The target is L-rhamnose mutarotase from Pseudomonadota.

Target sequence: MKTFVRILDLKDDDRLIEEYKRHHKAVWPQVIQSLRKTGVIDMNIYAFGNRLVMLLATEDEYQPEDAFQQYLSFDPACVEWEEKMGQYQQPVPGAPPGAKWVSMECCFSLSDYQ

Starting minibinder: NEKEKEKEKEIKELKSSLNSLQTMYKALLNYLEQLIERYFEAVGEGDEEEAKELAEKIERVKAMLPKIIKQIEEVEEALAKLQ

The two are predicted to dock like this:
Amino acid sequence: MKTFVRILDLKDDDRLIEEYKRHHKAVWPQVIQSLRKTGVIDMNIYAFGNRLVMLLATEDEYQPEDAFQQYLSFDPACVEWEEKMGQYQQPVPGAPPGAKWVSMECCFSLSDYQ
Amino acid sequence: NEKEKEKEKEIKELKSSLNSLQTMYKALLNYLEQLIERYFEAVGEGDEEEAKELAEKIERVKAMLPKIIKQIEEVEEALAKLQ
């Protein structure tokens, strides 16, 4: 099992933030099914203000470099979902050009110590 | 050396972003074609409400395409500066 931590911002507007959260209380079944087909075991998105943090757990066979293309290919609803979610989103400060969700570096792991 | 490793990491991230943007662009073009086909079917059947909904989706998708192209160009410029 692999784990990833990613960050993204929402546009800093209370109405848009609440709309984004509301959409994620009833995510389209086709999006859920397509995520699972890429090897996602679990995905949790946390919000603090307009900052999102995603905790992603995947199968060992999951390929992060291929997952987005696979996800979009499984159902056209995924393309529509990504277009719709993009209306709420913005890059985090300091994100590289063109980035959406940015992977975080693990800078401390207690399990590295006795 | 540390500066070379940081540059290589930055290049890898930019290439990943470029791949994702190109994938989304191609997916949106295919989606747009499907929306246009469904739009003409709705018009031919006289389903005015479905035709209106499809027209709105078509306009949103059309508006996204130049934004993605601009992002692709920005990533390509950043890559060119590092290579």

Every structure and binding outcome here comes from computational prediction of the complex, not from measurement.

The first candidate is S20F+T23L+A27N, on binder helix 1, where S20, T23 and A27 rest against target F68, Q69 and V79, respectively. Under these edits, predicted binding is far worse, and the starting design remains the template for further edits. No reliable bound arrangement emerges. Larger side chains may crowd this face, though no single edit can be blamed.

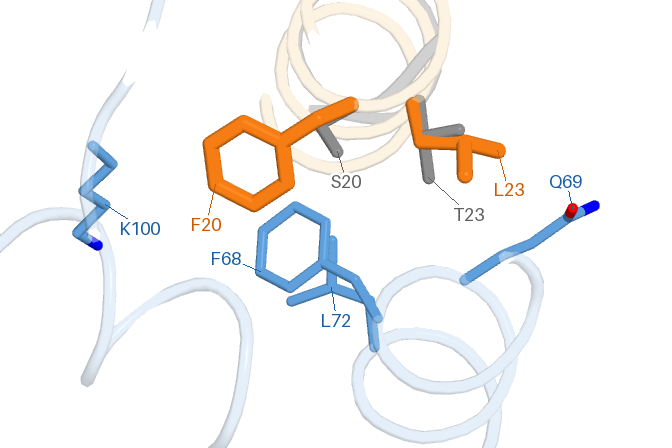
S20F+T23L overlaid on the template's pose near target F68, Q69 and L72, with old side chains gray, new ones orange and target residues blue. Each close-up shows one of several predicted models, with close polar atoms joined by dashes; the text goes by what most predictions agree on, which may be fewer bonds.

In S17K+N19R+M64R, binder S17 starts against target G98, N19 grazes target E65, and M64 on helix 2 lies against target E83. The combination is predicted to be strongly unfavorable for binding. K17 reaches target G98 and A99, R19 forms a salt bridge with target D66, and R64 hydrogen-bonds to the backbone of target E82. However, R64 also sits near the positive target K100, and binder L14 loses target P97. Repulsion and lost packing may outweigh the gains.

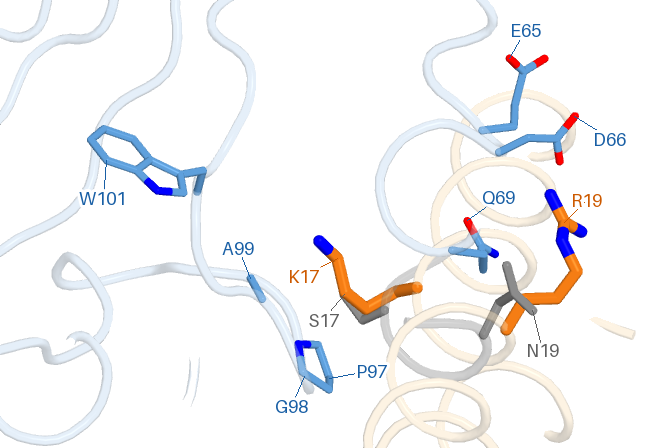
S17K+N19R with target E65, D66, G98 and A99.

L21N+V61T+Q71A edits binder L21, which only brushes target G98, and V61 and Q71, which make no lasting contact. Placed in the binder, these edits strengthen predicted binding, and this becomes the template. N21 hydrogen-bonds to the backbone of target G98, and T61 to target E83. Binder S17 trades packing for hydrogen bonds to the target backbone at P97 and G98, E13 gains target P96, and R60 loses its salt bridge to target E83. Short polar groups probably suit these exposed partners.

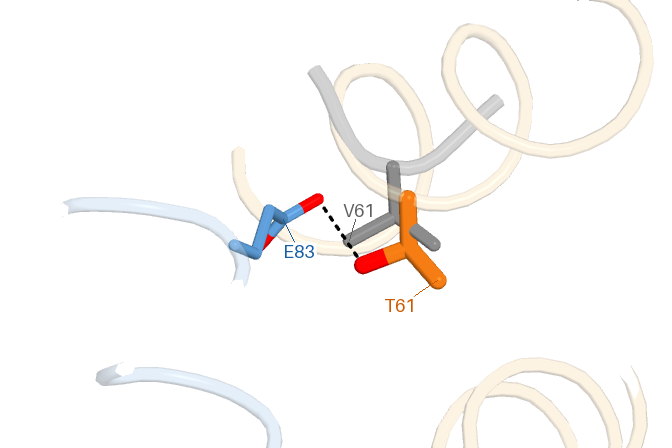
V61T beside target E83.

L14E replaces a helix 1 leucine that sits against target P97. With this edit included, the binder is expected to fall far short of the template. The complex can no longer be modelled with confidence, probably because a charged carboxylate is a poor partner for the nonpolar proline ring.

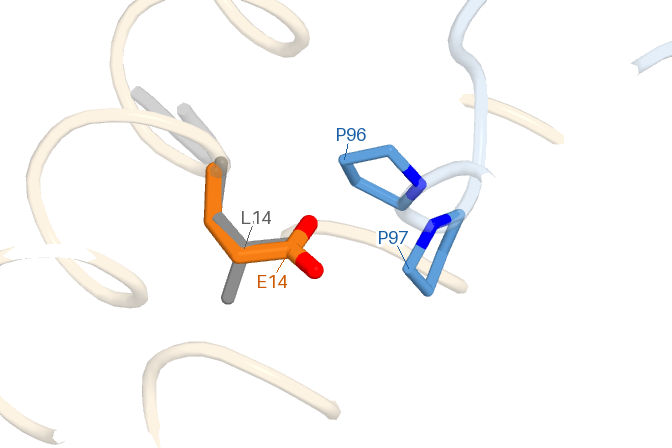
L14E overlaid on the template's pose near target P96 and P97.

R60L changes a helix 2 arginine that now only skims target E83. Under R60L, predicted binding is better, and the edit joins the template. L60 settles against target E83, although binder M24 loses target L72 and L28 loses target V79. Glutamate has a nonpolar stem, which leucine may cover better than a flexible arginine does.

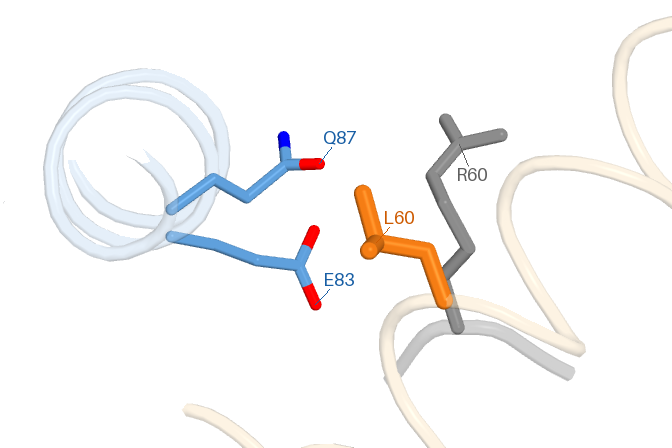
R60L with target E83 and Q87.

Next is E13M+L35Y+V75I. Binder E13 and V75 lean on target P96 and P97, respectively, while L35 has no stable partner. The set is computed to be unfavorable for binding. M13 and I75 keep their prolines and Y35 reaches target P76, but binder M24 shifts from target F68 to L72 and V79. Binder A27 also loses target V79, and Y31 its hydrogen bond to target E80. Gains at the edge seem to disturb the center.

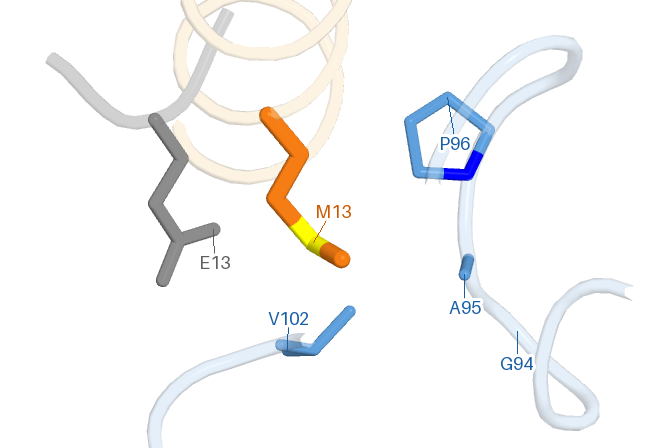
E13M with target A95, P96 and V102.

E13K+Y31R+Q34F alters binder E13, against target P96; Y31, which covers target V79 and E80 and hydrogen-bonds to the latter; and Q34, at the fringe of target P76. These helix 1 edits weaken modelled binding. R31 keeps the packing and forms salt bridges with target E80 and E83, but neither K13 nor F34 holds a contact. The new charge pairs apparently cannot make up for losing the aromatic ring, the proline contact, or both.

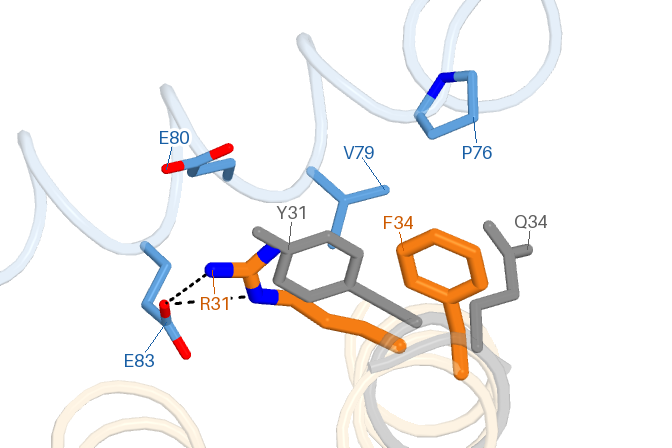
Y31R+Q34F with target P76, V79, E80 and E83.

L14M+A27E+L28I changes binder residues that touch target P97, V79 and E83, respectively. As long as it carries this trio, the binder is predicted to underperform the template by a wide margin. Its placement becomes uncertain. A27E is a plausible culprit, bringing bulk and negative charge toward an acidic target helix, but it is not tested alone.

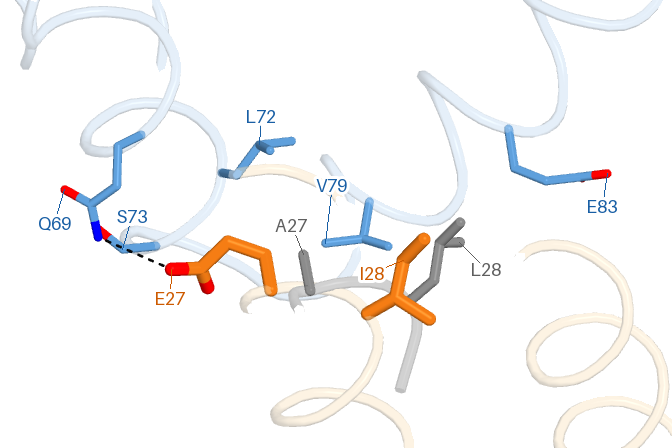
A27E+L28I with target L72, V79 and E83.

E49A removes a helix 2 charge that has no persistent contact with the target. Under E49A, predicted binding is essentially unaffected, and the edit is not kept. A49 makes no contact either, which likely explains the tolerance. Elsewhere, binder N19 gains a hydrogen bond to the backbone of target E65, without evident benefit.

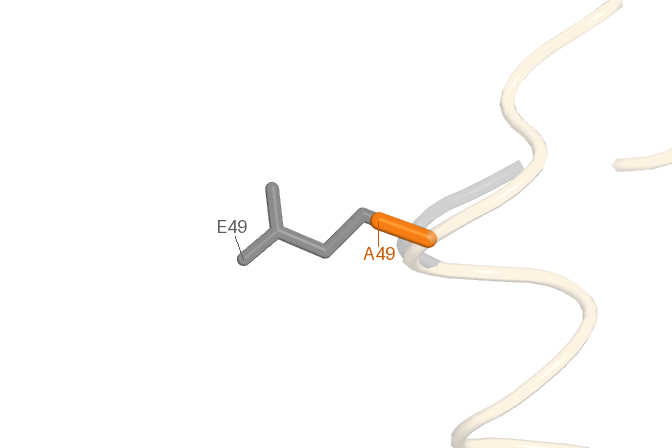
E49A, with no target residue close enough to draw.

N21T+A27P+E74K involves binder N21, hydrogen-bonded to the backbone of target G98; A27, against target V79; and E74, just within reach of target P97. Together they are predicted to be highly unfavorable for binding. No convincing complex forms. Proline may distort helix 1, and threonine may be too short to replace the asparagine's bond.

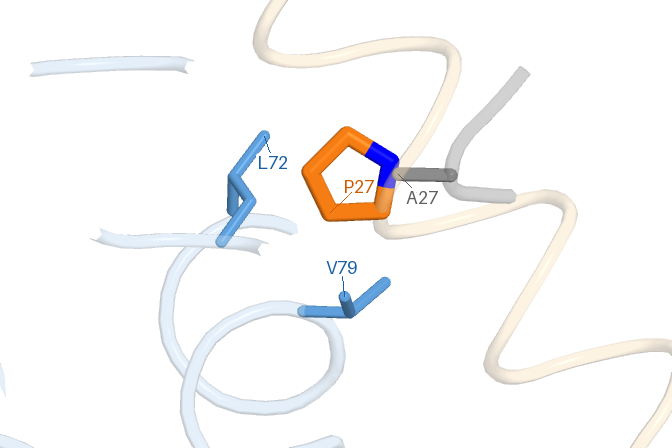
A27P overlaid on the template's pose near target L72 and V79.

In K57R+A71K+E74D, binder K57 starts in a salt bridge with target E80, while A71 and E74 lightly touch target G98 and P97. These helix 2 edits weaken computed binding. R57 keeps the bridge, K71 lies against target G98, and D74 remains marginal, so the contacts do not explain the decline.

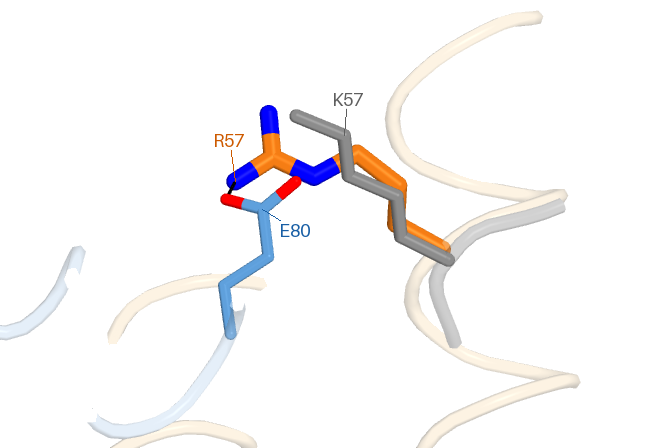
K57R beside target E80.

K9G+A27P+E74D changes binder A27, against target V79, along with K9 and E74, which graze target E105 and P97. With these included, the binder is expected to trail far behind the template. It finds no dependable position on the target. Glycine and proline both tend to destabilize helices, so helix 1 itself may suffer.

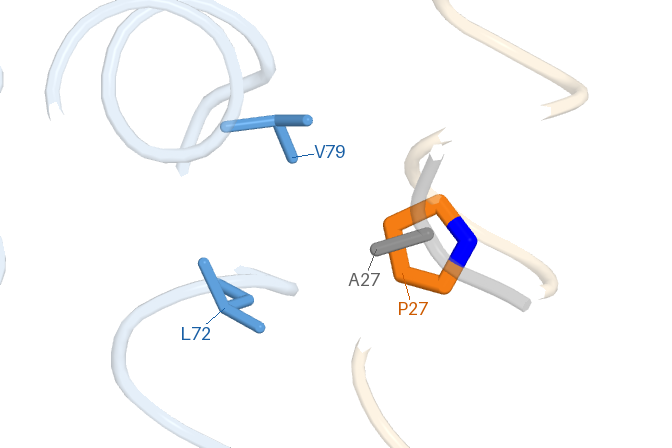
A27P with target L72 and V79.

Now consider E13W+S17Q+T61K. Binder E13 contacts target P96, S17 hydrogen-bonds to the target backbone at P97, G98 and A99, and T61 bonds to target E83. Under these edits, predicted binding is much worse, with no trustworthy pose to inspect. All three side chains grow, and they may not fit where the partners approach closely.

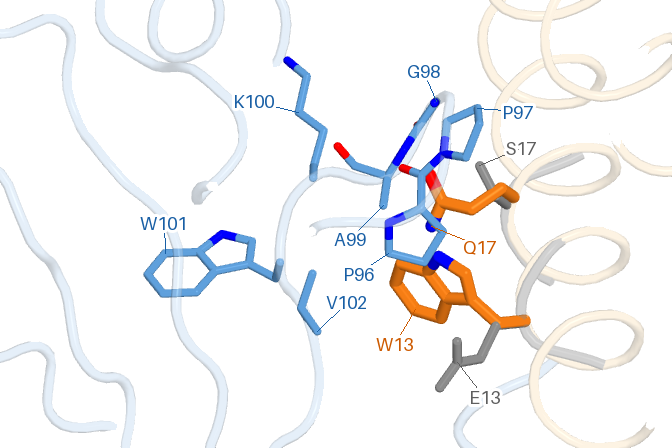
E13W+S17Q overlaid on the template's pose along target P96 to V102.

Y31L removes the binder ring that covers target V79 and E80, along with its hydrogen bond to E80. This single edit is modelled as very unfavorable for binding. The binder adopts a different pose, with L31 against target S73, D75 and P76. The tyrosine probably helps set the binder's position in a way hydrophobicity alone cannot.

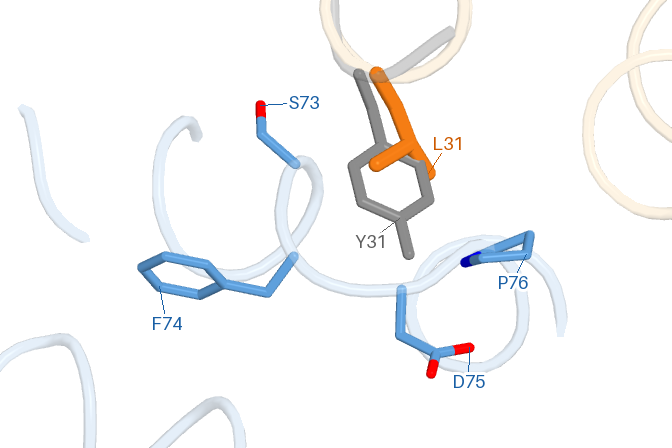
Y31L near target S73, D75 and P76, with the template overlaid on the candidate's pose.

S17L+L28I+Y31W replaces binder S17, bonded to the target loop at P97 to A99; L28, against target E83; and Y31, on target V79 and E80. These helix 1 edits sharply weaken predicted binding. The docking is too uncertain to assign contacts. Leucine may crowd the loop and tryptophan lacks tyrosine's hydroxyl, but neither effect can be separated from that of L28I.

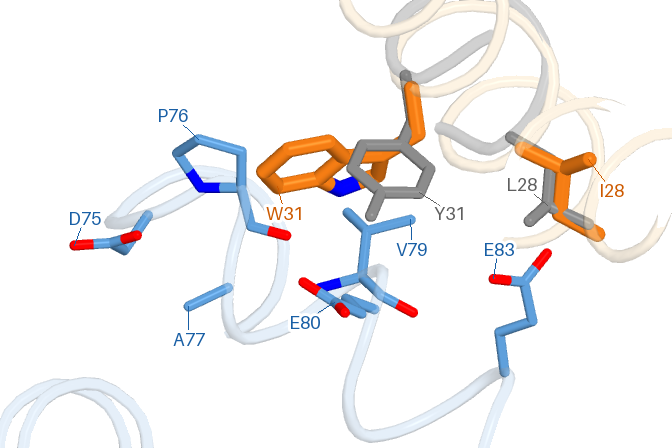
L28I+Y31W overlaid on the template's pose near target V79, E80 and E83.

S17A+M64T+E74M changes the same loop-binding serine, plus binder M64, against target E83, and E74, at the edge of target P97. With these included, the binder is predicted to outbind the template, and the edits are kept. A17 nestles against target A99, T64 both contacts and hydrogen-bonds to target E83, and M74 takes over target P97 from binder V75. Given the candidates with lysine, glutamine and leucine at binder position 17, small size may matter more there than hydrogen bonding, though the credit here cannot be divided.

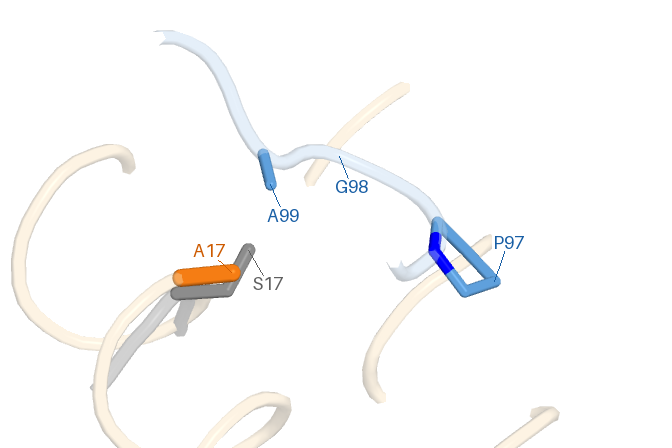
S17A with target P97, G98 and A99.

The best design overall carries S17A+L21N+R60L+V61T+M64T+Q71A+E74M. Its interface is modelled confidently, and its predicted binding is far better than that of the start.

Final sequence: NEKEKEKEKEIKELKSALNSNQTMYKALLNYLEQLIERYFEAVGEGDEEEAKELAEKIELTKATLPKIIKAIEMVEEALAKLQ

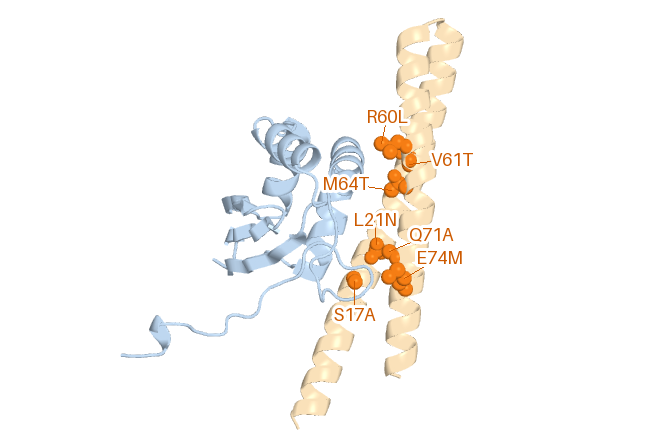
The final complex, with the target pale blue, the binder pale orange and side chains that differ from the start as orange spheres.

Against the target loop from P96 to A99, the predictions favor nonpolar cover for P97 from binder L14 and M74, a small residue at binder position 17, and a hydrogen bond from binder N21 to the loop's backbone. Along the target's helical surface at F68, Q69, L72 and V79, they favor keeping binder T23, M24, L28 and a small A27. Target E80 is best served by binder Y31 and K57, and target E83 by packing from binder L60 and short hydroxyl side chains at T61 and T64.

The clearest single-edit lessons are to prefer leucine over arginine at binder position 60 and to avoid glutamate at 14 or leucine at 31. Combined edits also argue against bulk at binder positions 17 and 27, and against helix breakers in helix 1. Although the target's helical patch is acidic, the predictions favor close fit and short hydrogen-bonding groups over added positive charge.